# Reading a minibinder's interface with a bacterial cupin

The target is a bacterial cupin type-2 domain-containing protein: MQTGHLLTPLPPAGPDEALDTLLARGGVRIERIVSFGQASPEGFWYDQAEDEFVVLLSGAATLRFDDGREVQLTPGVWVDIPAHCRHRVEATAAGEPTVWLAVFWPAEAGEAEADQTDRTT

The starting design is a 70-residue minibinder: QNVDKFPWGFYPEKARRIALMMVRYEDNLRAARQAAVDLGLPPSDFDRYAKLGREAYDRYKAFAAEEAAQ

Computed backbone of the complex, before any changes:
């Protein structure tokens, strides 16, 4: 059994976001991410194979999705990001740390059982 | 160019892969992590080698800056 605190202590600001895996078992991965003003490089889009649930715990951020939507994240705001849903981090707060909690799990194997479409190939 | 001249052989292969992703994604470690994972590097391997990858990247940047000054 392990325990911890997501908001204290935080690492000092540096050139990199701090990426800490809190839990990885049963196909589930839980990470704390701490940003210090970083944003996705021009032209970069996440297109991940895993489903993701992410919540902002402190600070502020903006996510942009491939359909042009932006989500403004303030503490308590969460986003469900299905596998291969393209997104990028447009901004994270300057002048204060931004703390995210992200949960990743394997995408469901196909949708053949879910909707009876012609996905039986 | 300078990527081809730098002596990557001083670093474990996985640390080199991380550093090269940081070159491609402009010093953004989180983007580099995702790109490496997309290309088959397990997240646990990324976490294990990230510090060496950062070191390799920083040394490459210093090398590239020195070459540009010539």

The site combines target strands, which carry L19, T21, R29, E31 and I33, with loops bearing the acidic D16 and E17 and the rings of P41, F44 and Y46. The binder meets it with helix 2, the loop before it, and helix 3. All structures and binding effects here are computed rather than measured, and they may be mistaken.

## N28D

For predicted binding, is the N28D mutant an upgrade or a downgrade? A large downgrade. In the starting design, binder loop residue N28 hydrogen-bonds to the backbone of target A39 and rests against target P41. With aspartate, no reliable binding pose emerges. The shape is nearly the same, so the likely trouble is trading a neutral amide, able to donate a hydrogen bond, for a charged acceptor.

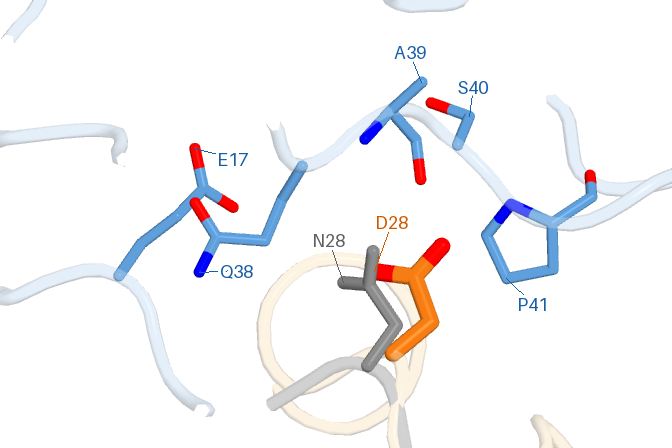
N28D overlaid on the earlier pose, with the old side chain gray, the new one orange, and target residues including A39 and P41 blue. In every panel, a dashed line is a polar contact in that particular model; a bond that most other predictions lack is treated as absent in the text.

## A31D and Q34S

Is it true that A31D with Q34S would leave binding unaffected? No, predicted binding drops sharply. On binder helix 2, A31 nestles against target P41 and F44, while Q34 lies along target F44 and Y46. The mutant cannot be placed with confidence. Pressing a charge against those rings could be costly, as could shortening residue 34, but the effects cannot be separated.

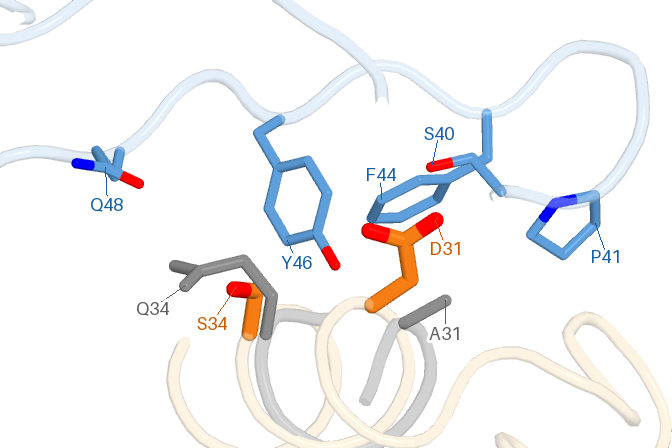
A31D and Q34S overlaid on the earlier pose, near target P41, F44 and Y46.

## P43R

Would you expect P43R to loosen the binder's hold? No, the modelled hold tightens greatly, and this becomes the best design so far. P43, in binder helix 3, touches target R29. Arginine keeps that contact and adds a salt bridge to target E50. This gain, perhaps helped by removing a proline from a helix, seems to outweigh the nearby positive charge of target R29 and the loss of binder D47's hydrogen bond to target T21.

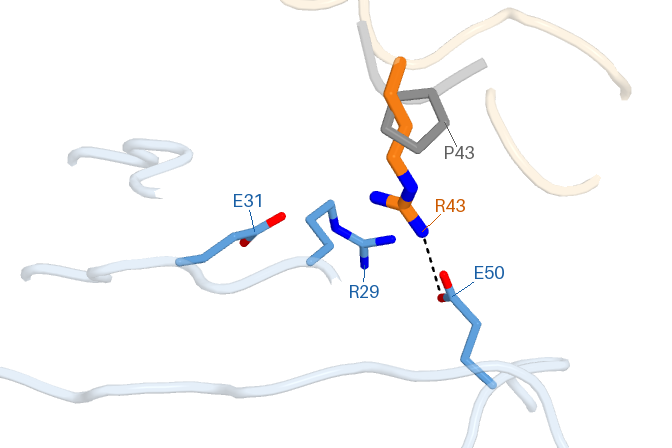
P43R beside target R29, E31 and E50.

## E13P and R43Y

If the mutant with E13P and R43Y were made, would it lose grip? No, its grip is expected to tighten, and both mutations are carried forward. Binder Y43 gives up the salt bridge to target E50, but lies against target R29 and hydrogen-bonds to it without charge repulsion. Binder D47 regains its bond to target T21, while binder R30 and F46 settle against target Y46 and L19, respectively. Position 13, in binder helix 1, has no lasting target contact before or after. Tyrosine is therefore the easier explanation, though its contribution is not isolated.

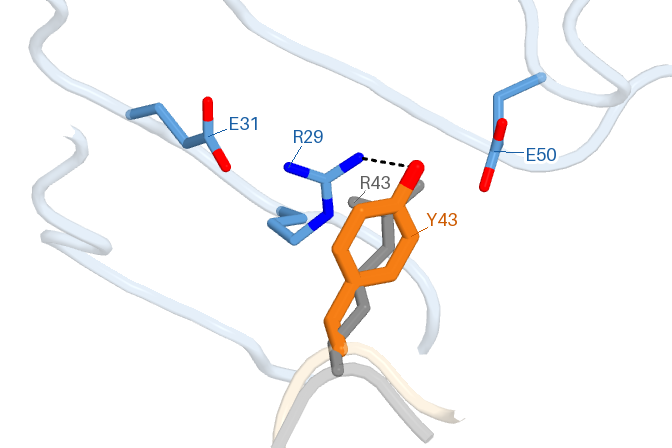
R43Y beside target R29, E31 and E50.

## A31R

Compared with the best design so far, does A31R improve binding? No, predicted binding declines steeply. The methyl group of binder A31 fits against target P41 and F44, whereas the arginine mutant finds no convincing pose. This single mutation suggests that the spot has little room for a long, charged side chain.

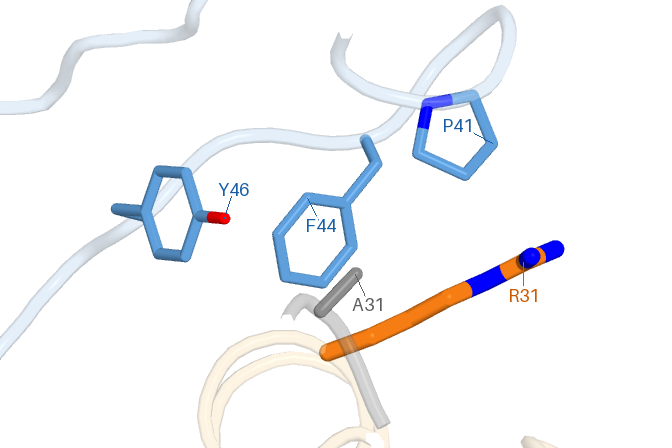
A31R beside target P41, F44 and Y46.

## E26H and R33M

Are E26H and R33M together bad news for binding? Yes, very bad news in the prediction. In the best design so far, loop residue E26 touches target P41, and R33 on helix 2 lies across target L19 and forms a salt bridge with target E31. The mutant's placement is uncertain. Methionine could cover a leucine but cannot pair with a glutamate; the histidine may also share the blame.

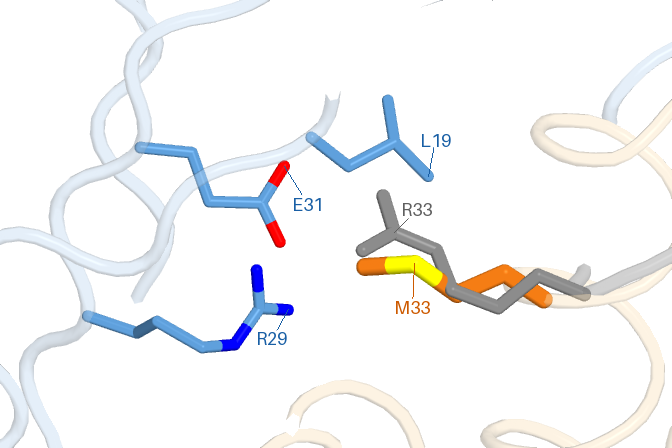
R33M beside target L19, R29 and E31.

## N28Y and Y43D

Is the mutant carrying N28Y and Y43D a step up or a step down? A long step down in predicted binding. With no dependable pose, neither binder N28's hydrogen bond to target A39 nor binder Y43's to target R29 has a clear replacement. Aspartate might seem a natural partner for that arginine, but any benefit could be masked by the bulky ring at position 28.

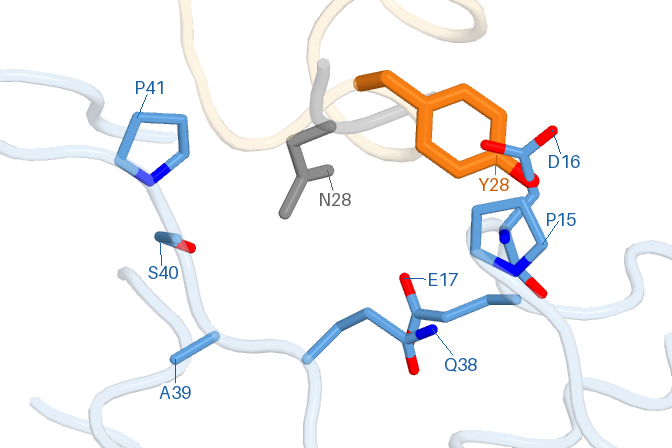
N28Y overlaid on the earlier pose, near target D16, E17, A39 and P41.

## A31S and Q34E

Would A31S with Q34E leave binding as it is? No, computed binding falls a long way. Binder A31 and Q34 together cover target P41, F44 and Y46, and the mutant has no well-defined position there. Both mutations are modest in size, so the added hydroxyl, the added charge, or both may be poorly suited to this largely nonpolar patch.

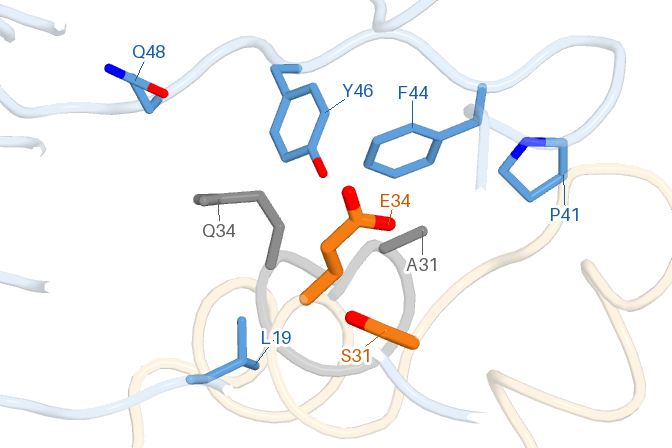
A31S and Q34E overlaid on the earlier pose, near target P41, F44 and Y46.

## R33N

Should we expect R33N to loosen the hold? Yes, the predicted hold loosens greatly. Binder R33 reaches over target L19 to target E31, and with asparagine the complex is no longer modelled confidently. Arginine thus appears valuable even with the like-charged target R29 close by. Asparagine, like the earlier methionine, lacks the positive charge needed for the salt bridge, and it is much shorter too.

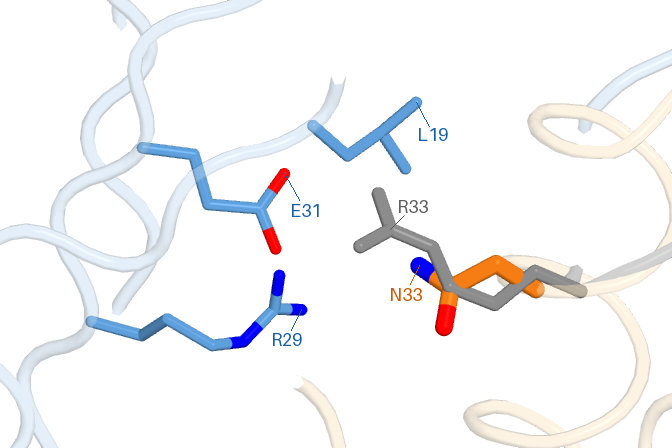
R33N beside target L19, R29 and E31.

## E26D and Y43P

Would a mutant with E26D and Y43P lose grip on the target? Yes, its modelled grip weakens severely. The shorter binder D26 only grazes target P41. Proline, back at binder position 43, still touches target R29 but makes no hydrogen bond to it. Binder L29 and F46 also lose contact with target L19, and binder R30 no longer packs against target Y46. This suggests a wider loosening, to which either mutation could contribute.

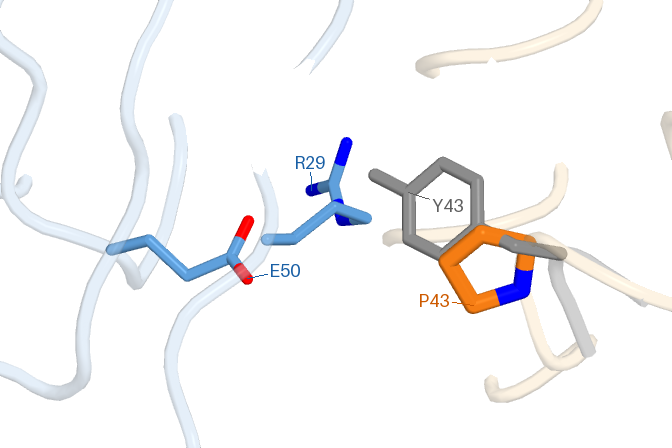
Y43P beside target R29 and E50.

## L29Y

Does L29Y bind better than the best design so far? No, it is predicted to bind far worse. On binder helix 2, tyrosine touches target D16 and L19 just as leucine does, so the local contacts do not explain the result. Elsewhere, binder Y25 replaces E26 against target P41, binder F46 leaves target L19, and binder D47 loses its hydrogen bond to target T21. The larger ring may shift how the whole binder sits.

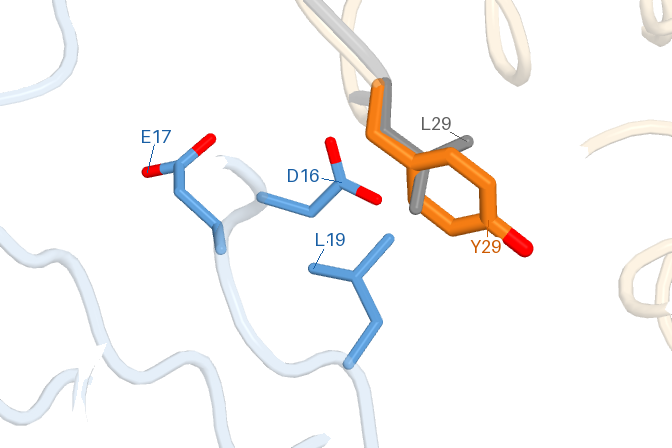
L29Y beside target D16, E17 and L19.

## A31F and R54W

Do A31F and R54W spell trouble for binding? Yes, the prediction is for serious trouble. Binder A31 sits against target P41 and F44, while R54 on helix 3 touches target P15 and forms a salt bridge with target D16. No trustworthy pose remains. Phenylalanine is nonpolar but may be too large for alanine's place, and tryptophan cannot supply the salt bridge. Either could account for the loss.

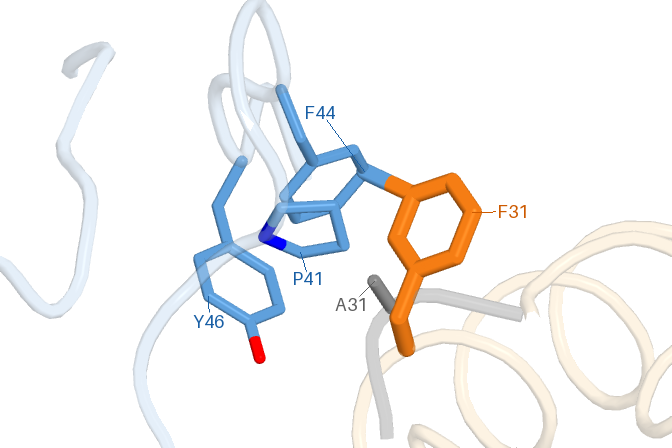
A31F beside target P41, F44 and Y46.

## N28Y

On its own, is N28Y an upgrade or a downgrade? A major downgrade in predicted binding. Even with binder Y43 retained, the pose is unresolved, so the earlier pairing did not need Y43D to fare badly. Tyrosine probably cannot fit beside target P41 while reproducing asparagine's hydrogen bond to the backbone of target A39.

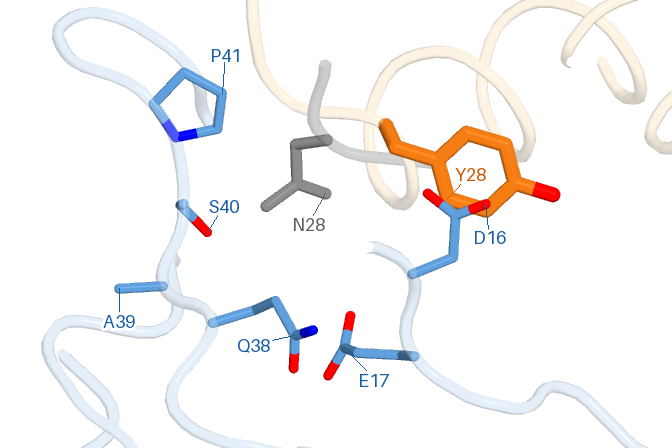
N28Y overlaid on the earlier pose, near target Q38, A39, S40 and P41.

## R30F and Q34T

Is it true that binding would be indifferent to R30F with Q34T? No, it is expected to drop heavily. Binder R30, on helix 2, lies against target E17, L19, I33 and Y46, forming a salt bridge with E17 and a hydrogen bond with Y46. The mutant has no credible docking arrangement. Phenylalanine offers neither polar interaction, and threonine may fall short of target F44 and Y46, which binder Q34 reaches. Their separate costs remain unknown.

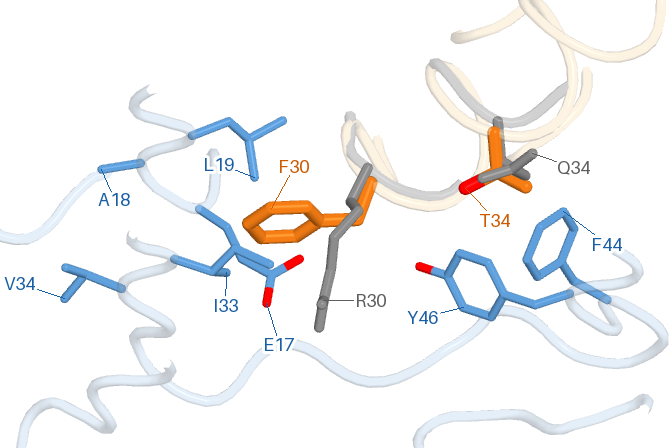
R30F and Q34T overlaid on the earlier pose, near target E17, L19, I33, F44 and Y46.

## Y25Q and N28H

Would you expect Y25Q with N28H to weaken the hold? Yes, the computed hold is far weaker. In the binder loop, Y25 leans on target F44 and N28 engages target A39 and P41; after the mutations, the binding position is in doubt. Glutamine removes an aromatic surface. Histidine can donate a hydrogen bond, but perhaps not with asparagine's geometry. Neither mutation is tested alone.

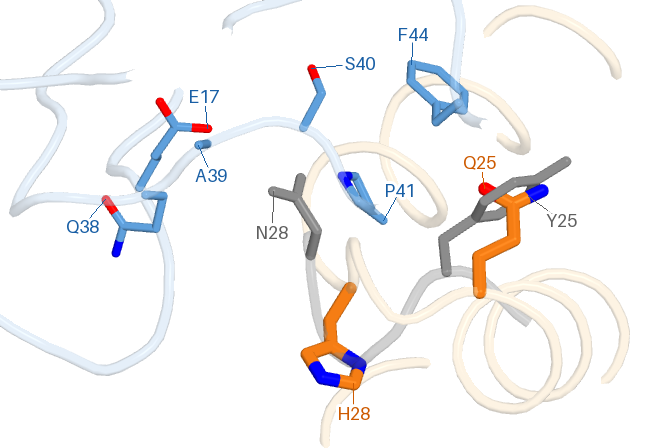
Y25Q and N28H overlaid on the earlier pose, near target A39, P41 and F44.

## D27G

If the D27G mutant were made, would its grip slip? No, its predicted grip tightens, and it becomes the best design so far. Binder loop residue D27 holds a negative charge near target D16, whereas glycine scarcely brushes that residue. Relief of repulsion is a plausible cause, and glycine's backbone freedom may help as well. Binder Y25 gains contact with target P41, while binder R30 loses its packing against target Y46 but keeps the hydrogen bond.

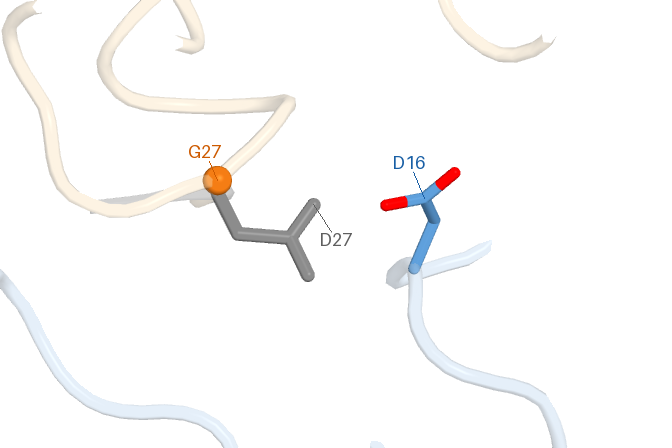
D27G beside target D16.

## What this target wants from a binder

The best design overall carries E13P, D27G and P43Y relative to the start. Its interface is modelled with confidence, and its predicted binding is far better than the starting design's.

Its sequence is: QNVDKFPWGFYPPKARRIALMMVRYEGNLRAARQAAVDLGLPYSDFDRYAKLGREAYDRYKAFAAEEAAQ

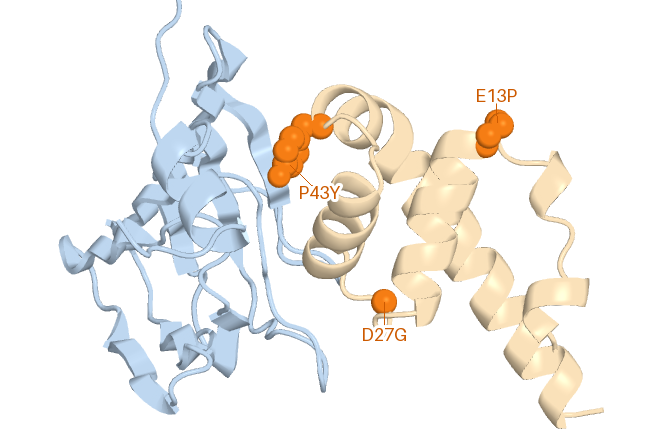
The whole final complex, with the target pale blue, the binder pale orange, and side chains that differ from the start as orange spheres.

The predictions favor a close fit around helix 2 and its preceding loop. Single mutations support asparagine at binder position 28 for the target A39 backbone, leucine at 29 beside target D16, a small alanine at 31 against target P41 and F44, and arginine at 33 for target E31. Contacts and paired mutations suggest, less directly, keeping binder Y25, E26 and Q34 against the target's rings, and binder R30 and R54 opposite target E17 and D16.

On helix 3, the favored design has tyrosine at 43, a neutral hydrogen-bonding partner for target R29, with binder F46 against target L19 and binder D47 bonded to target T21.

The predictions disfavor bulky replacements at binder positions 28, 29 and 31, added charge against the target's ring patch, proline at 43, and loss of the arginines at 30, 33 and 54. At position 27, beside target D16, they prefer glycine to another negative charge.